# Mutational analysis of a minibinder against ribosome-binding factor A

A tyrosine at the head of a leucine-bearing helix was the landmark of this site on bacterial ribosome-binding factor A. The site also took in a largely polar helix, a strand and several loops.

Target sequence: MKPFSRADRVGELIQQVVSEILTRNIRDPRLKMATITGVKMSKDLRNAKIYFAVSGGSEKVDGALLGFNSAMGYIKRVLAGELELRYMPELKFYYDKSFDYGAHIDALLKSLNAEDGKDHSPFETE

Starting 84-residue minibinder: SEYEEKARRIIEKLGKRPELRGAVEELAREAKKGKPEKAAKRLVKALTRYFRKKGLSKNFAFALAAFIVGLYLEYLEEEQEKQQ

The predicted pose of the binder on its target:
């Protein structure tokens, strides 16, 4: 396997920073349930495709896109403080149709129920 | 919603664990005061660490934790409106 590229490292940092913004600093209700699922950074470090998912289905996608565009200036300002690049990359937000929060939540809950279902008591059932 | 109920169940089950109990209890307390934001962020951090220990990557663990806590906050707000 080849080593982690500079573009991959920058993309990972962008994902981390934007995710933290969504959790810590966003007051826009359209972004309240949005999560960054991945970032694809171009090799020349000029373009970042930022993928997101949002709870509430496809009706929420357009609102989330508007919310990201409204917050774009703030996002770029925070990224400028975190990135050591000559140029701020162009940022574009894309809906990640492949991500399924529901499936991950269902799997987690099923796993936790299995743990609780472990019998620590010798009690008989009826 | 269905996902809010699932998030409630997840947080209640995980809140029994020592490493998460304090953060879950703090969130419930601060939500009753109408000031849940800092406690929610602390729970996200604690839940992220929990998911990291379970093998999830840093970014995915954080994204999942933030999503679950956000749903739980919606649940808590709805419960407070019912108890007015």
């Amino acid at each position: 396997m080849k080593p982690f590229s500079r573009a991959d490292r920058v993309g990972e940092l962008i994902q981390q920073v934007v995710s933290e913004i969504l959790t810590r600093n966003i007051r826009d209700p359209r972004l309240k349930m949005a999560t960054i699922t991945g970032v694809k950074m171009s090799k020349d470090l000029r373009n970042a495709k930022i993928y997101f998912a949002v709870s509430g289905g496809s009706e929420k996608v357009d609102g989330a896109l508007l919310g990201f565009n409204s917050a774009m200036g703030y996002i770029k300002r925070v990224l400028a403080g975190e990135l050591e690049l000559r140029y701020m990359p162009e940022l574009k937000f894309y809906y990640d149709k492949s991500f399924d929060y529901g499936a991950h939540i269902d799997a987690l809950l099923k796993s936790l129920n299995a743990e609780d279902g472990k019998d620590h008591s010798p009690f008989e059932t009826e | 919603s269905e996902y809010e109920e699932k998030a409630r169940r997840i947080i209640e089950k995980l809140g029994k664990r020592p490493e998460l109990r304090g953060a879950v209890e703090e969130l419930a307390r601060e939500a009753k005061k109408g000031k849940p934001e800092k406690a929610a962020k602390r729970l996200v951090k604690a839940l992220t660490r929990y998911f990291r220990k379970k093998g999830l990557s840093k970014n995915f663990a954080f994204a999942l934790a933030a999503f679950i806590v956000g749903l739980y906050l919606e649940y808590l707000e709805e419960e407070q409106e019912k108890q007015q």

All structures and binding outcomes were computed, and none was tested experimentally. Each mutant was made from the incumbent, the best design so far. Residues belong to the binder unless labelled as the target's.

## 1. Mutant K41Y+K58T+F67Y

The predicted consequence of K41Y+K58T+F67Y was essentially unchanged binding. Neither the starting design nor this mutant, which lost lysines from helices 3 and 4 and gained a hydroxyl at position 67, could be placed reliably on the target. The start remained the incumbent.

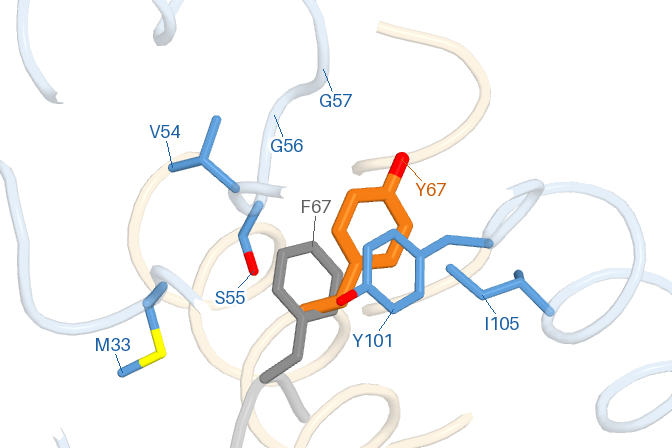
F67Y near target Met33, Tyr101 and Ile105, with the old side chain gray, the new one orange and target residues blue. These views use one predicted model apiece and draw its polar contacts as dashes; the description keeps to bonds found in a majority of the models.

## 2. Mutant R9E+K13L+F60W

No effect on affinity was expected from R9E+K13L+F60W. Removing positive charge from helix 1 while enlarging an aromatic ring on helix 4 left the binding mode undefined.

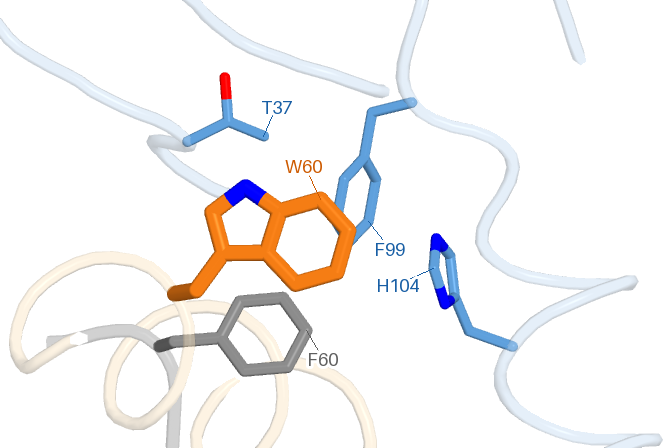
F60W near target Thr37, Phe99 and His104.

## 3. Mutant L14Q+K41I

Introduced into the incumbent, L14Q+K41I produced a loss in predicted binding. Helix 1 became more polar and helix 3 more hydrophobic, but no dependable contacts were available to explain the loss.

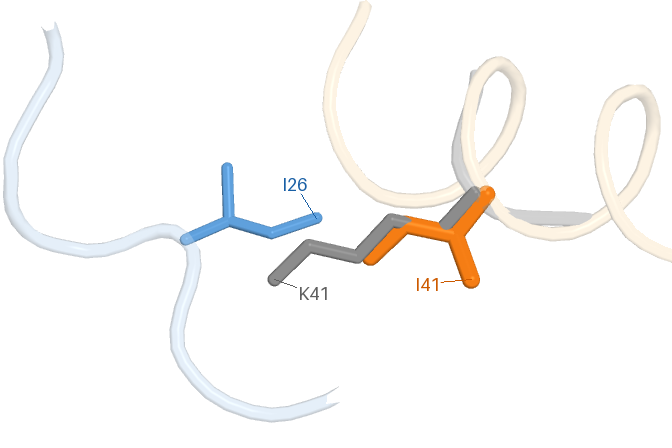
K41I near target Ile26, with the old binder superposed on the new pose.

## 4. Mutant Y3L+K41R

When Y3L+K41R was introduced, modelled binding held steady. Helix 1 lost a ring, helix 3 kept its charge, and docking remained uncertain.

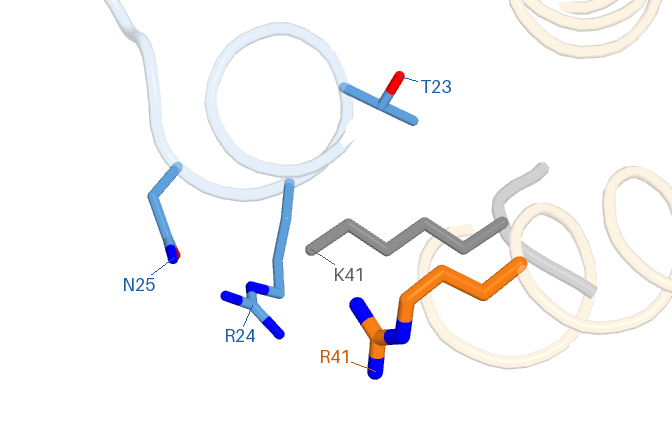
K41R near target Thr23, Arg24 and Asn25.

## 5. Mutant F60K+F67M

The computed consequence of F60K+F67M was strengthened binding, and this mutant became the incumbent. Helix 4 now docked credibly, with Lys60 against target Phe99 and Met67 against target Met33, Ala34, Thr35 and Tyr101. Flexible methionine may have fitted this patch better than a rigid ring, although neither mutation was tested alone.

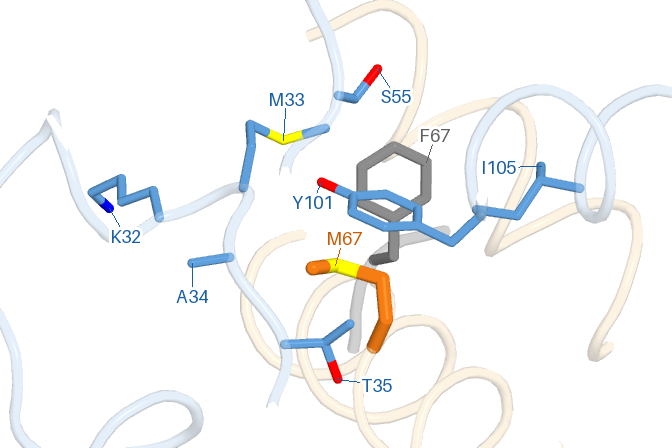
F67M near target Met33, Ala34, Thr35 and Tyr101.

## 6. Mutant F62K+A66I

The predicted effect of F62K+A66I on affinity was detrimental. On helix 4, Phe62 had covered target Gln15, Gln16 and Ser19, while Ala66 had grazed target Ser19 and Thr23. The mutant no longer docked reliably, perhaps through lost aromatic packing or crowding by isoleucine.

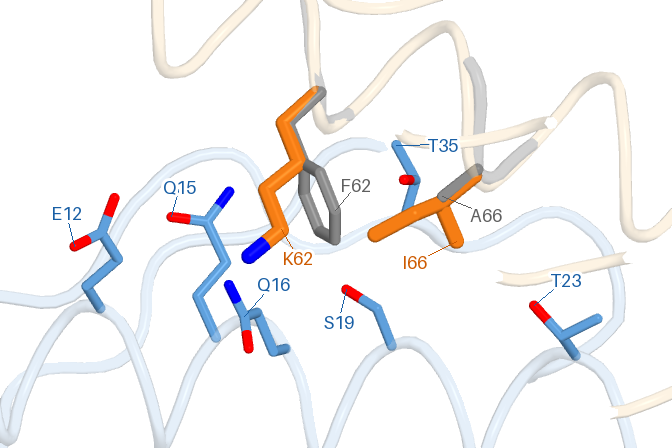
F62K+A66I superposed on the earlier pose, near target Gln15, Gln16, Ser19 and Thr23.

## 7. Mutant K13R+R17F

In the incumbent, K13R+R17F produced no net change in computed binding and was not retained. Arg13 on helix 1 preserved lysine's contacts with target Leu112 and Asn113 and added a hydrogen bond to that leucine's backbone. Loop residue 17 traded a salt bridge to target Glu115 for packing against target Leu112, so gains and losses may have cancelled.

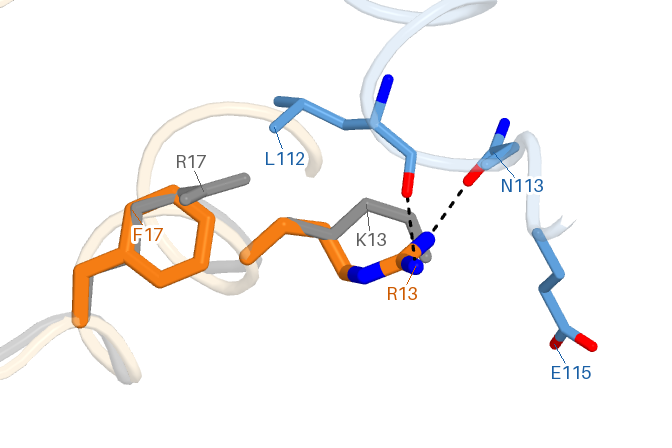
K13R+R17F near target Leu112, Asn113 and Glu115.

## 8. Mutant N59Q+I68W

When N59Q+I68W was introduced, predicted binding declined sharply. On helix 4, Asn59 had rested against target Gly38, and Ile68 had only brushed target Ile105 and Leu108. Docking became uncertain, possibly because tryptophan lacked room.

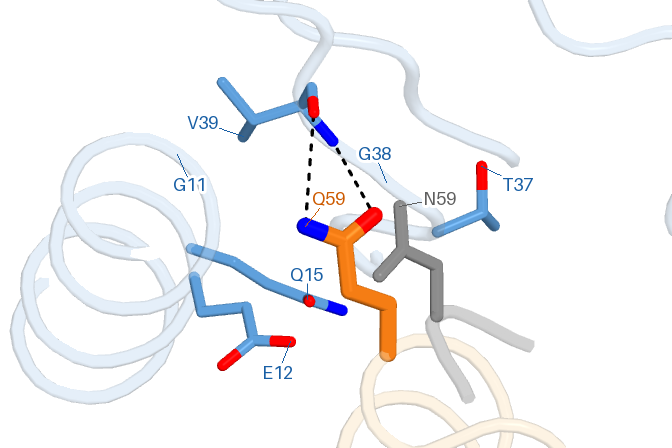
N59Q near target Gln15, Gly38 and Val39.

## 9. Mutant F62K+M67F

The expected consequence of F62K+M67F was weakened binding. Helix 4 gave up both the ring facing the target's polar helix and the methionine beside target Tyr101, and its placement became unreliable. Either mutation could have been responsible.

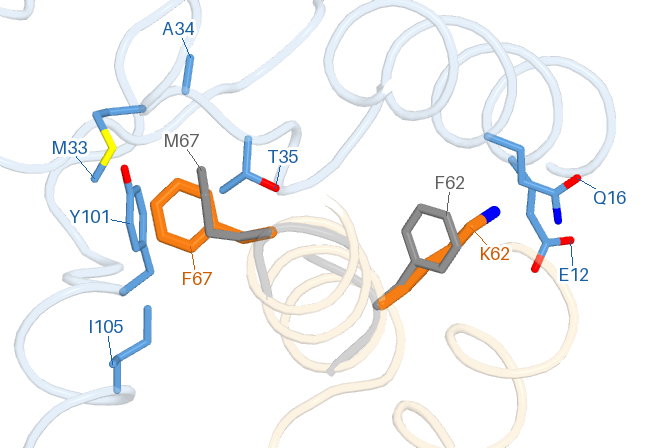
F62K+M67F superposed on the earlier pose, near target Gln16, Met33 and Tyr101.

## 10. Mutant E37Y+N59Q+G70E

The modelled effect of E37Y+N59Q+G70E on affinity was strongly beneficial, and all three were carried forward. Tyr37 on helix 3 kept the contact with target Arg24 and extended to target Thr23. On helix 4, Glu70 hydrogen-bonded to that threonine, which glycine had scarcely reached. Gln59 stayed against target Gly38 and hydrogen-bonded to the backbone of target Val39 and, through its own backbone, to target Gln15.

Elsewhere, Tyr3 and Leu71 met target Tyr101, Met67 replaced Lys60 against target Phe99, and Ala63 lost a backbone hydrogen bond to target Thr35. No mutation was isolated, but the tolerance of Gln59 here suggested that I68W had hurt mutant 8.

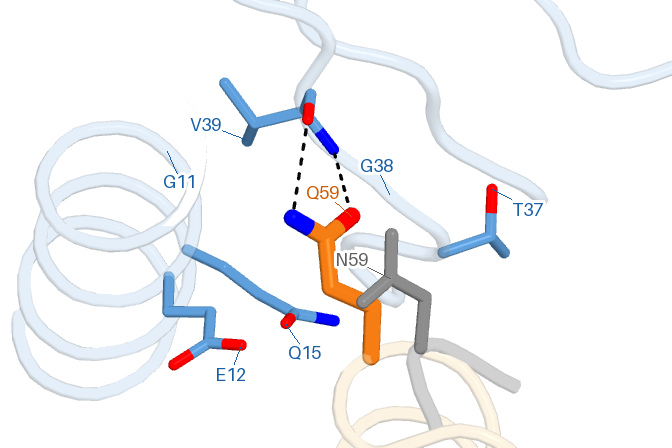
N59Q near target Glu12, Gln15, Gly38 and Val39.

## 11. Mutant K6V+K13W

Introduced into the incumbent, K6V+K13W produced a large loss in predicted binding. Val6 still met target Ile105 but lost target Leu109 and the salt bridge to target Asp106. Trp13 still met target Leu112 but lost the hydrogen bond and salt bridge to target Asn113 and Asp116, respectively. Ile10 and Leu14 also left target Leu112. These helix 1 lysines probably suited the surface by pairing a long aliphatic stem with a charged tip.

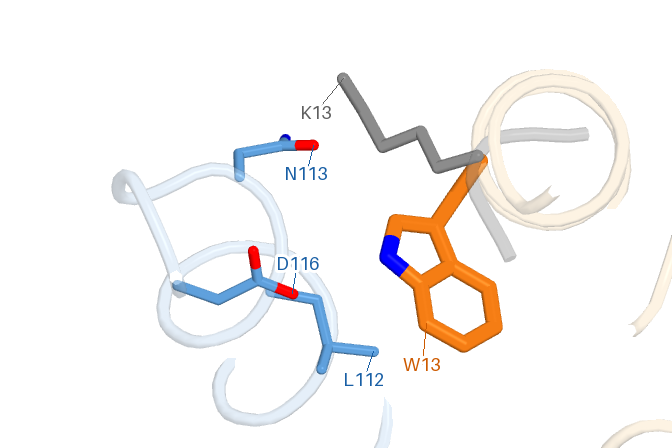
K13W near target Leu112, Asn113 and Asp116.

## 12. Mutant K60R+L64W

When K60R+L64W was introduced, computed binding improved, giving a new incumbent. Leu64 on helix 4 had skimmed target His104 and Leu108, whereas Trp64 lay against both and against target Phe123. Phe51, Lys54 and Leu56 also gathered around that ring, while Arg17 and Lys54 lost salt bridges to target Glu115. Position 60 made no persistent contact before or after, so tryptophan was the likelier, though unproven, cause.

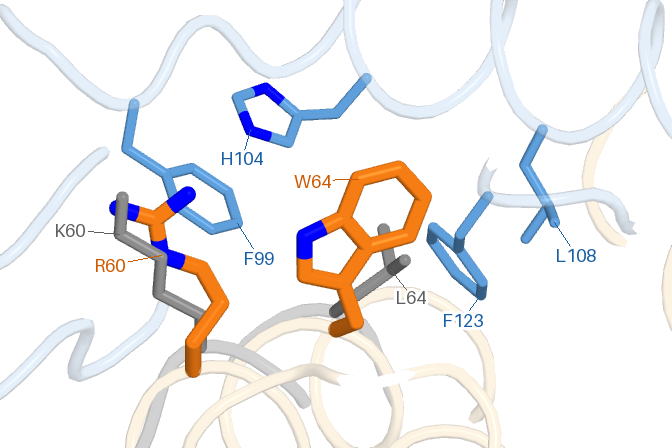
K60R+L64W near target Phe99, His104, Leu108 and Phe123.

## 13. Mutant Q59Y+W64S

The predicted consequence of Q59Y+W64S was preserved binding, and the incumbent stood. Ser64 exchanged tryptophan's packing for a hydrogen bond to target His104. Tyr59 kept glutamine's contacts, reached target Gly11 and hydrogen-bonded to the backbone of target Glu12. These gains, with new polar links from Arg17, Tyr50 and Lys54 to target Glu115, may have offset the lost packing.

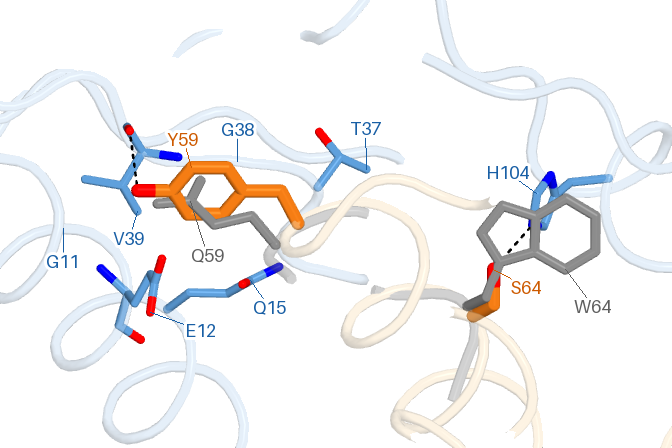
Q59Y+W64S near target Gly11, Glu12, Gln15, Val39 and His104.

## 14. Mutant Y37L+M67V

The expected effect of Y37L+M67V on affinity was detrimental. Leu37 retained target Arg24 but lost target Thr23, and Lys54 left target Phe123. Val67 kept target Phe99 and Tyr101 and added target Thr35, so the contacts pointed tentatively to the shorter side chain at position 37.

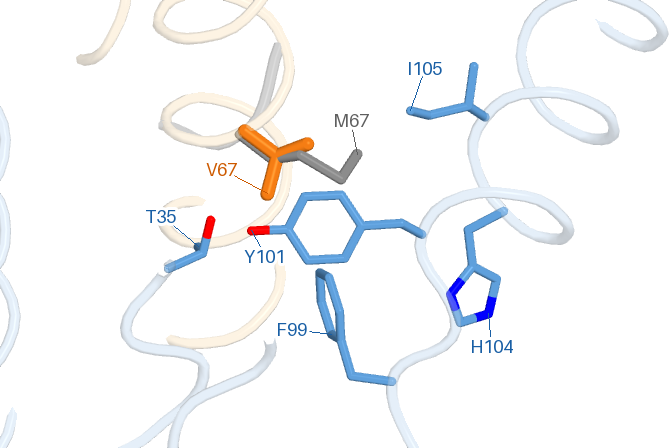
M67V near target Thr35, Phe99 and Tyr101.

## 15. Mutant F51L+K54Y+F62T

In the incumbent, F51L+K54Y+F62T produced a large loss in modelled binding. On helix 3, Leu51 kept target Phe123 but lost target Leu108, while Tyr54 added target Pro122. Thr62 held target Gln15 but no longer reached target Gln16 or Ser19. Removing both phenylalanines plausibly outweighed the new contacts.

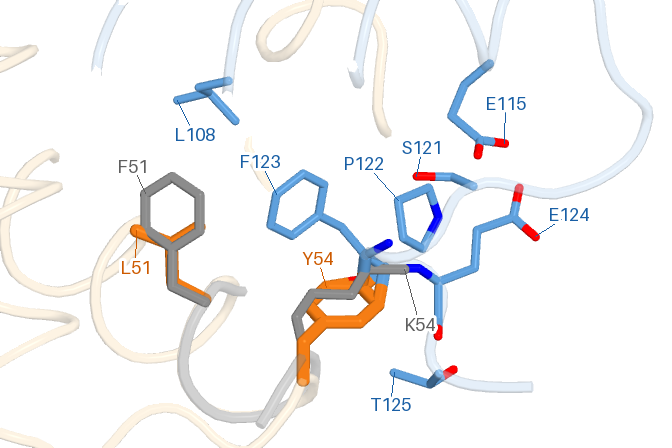
F51L+K54Y near target Leu108, Pro122 and Phe123.

## 16. Mutant K41R+R60K+E74D

When K41R+R60K+E74D was introduced, predicted binding declined. Arg41 on helix 3 lost lysine's salt bridge to target Glu20. The shorter Asp74 on helix 4 lost the bridge to target Lys32 and only grazed target Met33. A new bridge from Lys60 to target Asp96 apparently did not compensate. Since every charge was conserved, side-chain geometry probably mattered.

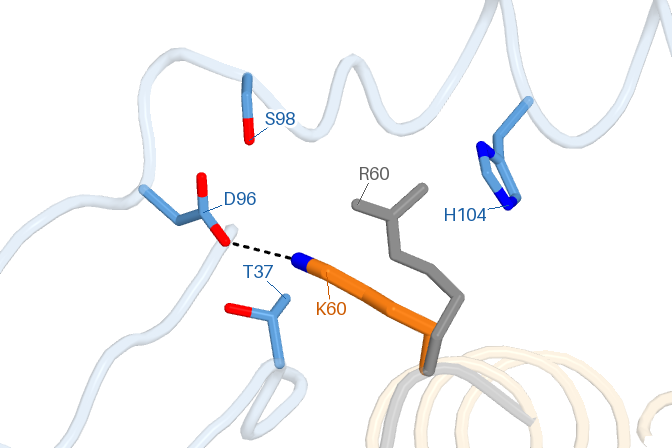
R60K near target Thr37, Asp96, Ser98 and His104.

## 17. Mutant F62K+W64K

The computed consequence of F62K+W64K was greatly weakened binding. Lys62 retained only target Gln16, and Lys64 lost target Phe123 while merely brushing target His104 and Leu108. Phe51 and Lys54 also left target Phe123, and Tyr37 left target Thr23. Restored salt bridges to target Glu115 seemed a poor substitute for this packing.

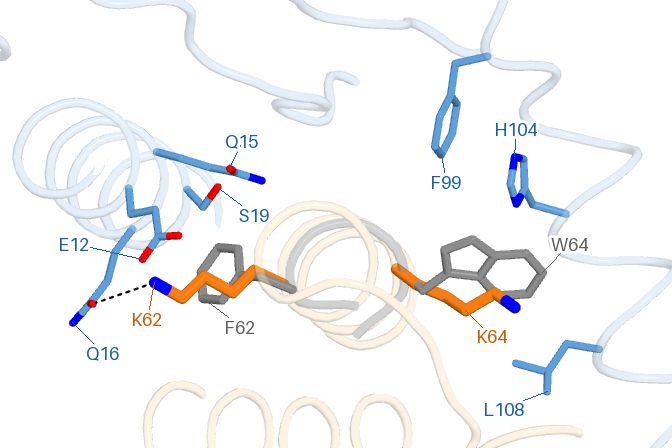
F62K+W64K near target Gln15, Gln16, Ser19, His104 and Leu108.

## Final design and preferences of the target

Mutant 12 was the best overall. It carried E37Y+N59Q+F60R+L64W+F67M+G70E and was predicted to bind far better than the start, through a confidently modelled interface.

Final sequence: SEYEEKARRIIEKLGKRPELRGAVEELAREAKKGKPYKAAKRLVKALTRYFRKKGLSKQRAFAWAAMIVELYLEYLEEEQEKQQ

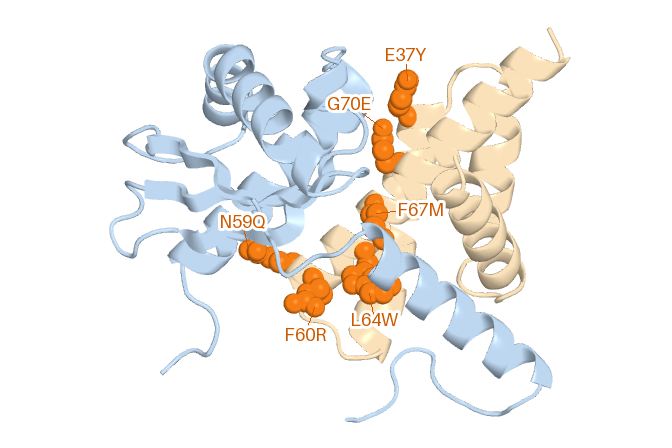
The final complex, with the target pale blue, the binder pale orange and side chains differing from the start as orange spheres.

The predictions favored an interface centered on helix 4. Along the target's polar helix and strand, they favored an aromatic ring at position 62, a long hydrogen-bonding residue (glutamine or tyrosine) at 59, and Glu70 with Tyr37 at target Thr23. On the hydrophobic side, they favored flexible Met67 against target Phe99 and Tyr101, and aromatic Phe51 and Trp64 against target Leu108 and Phe123, although Ser64 was tolerated alongside Tyr59. Long charged side chains completed the interface: Lys6, Lys41 and Glu74 paired with target Asp106, Glu20 and Lys32, and lysine or arginine at 13 reached target Asn113.

The predictions disfavored mutants with lysine or threonine at 62, lysine at 64, added bulk at 66 or 68, hydrophobic replacements at 6 and 13, or like-charge swaps at 41 and 74. Because mutations were always combined, each single-position preference remained an inference.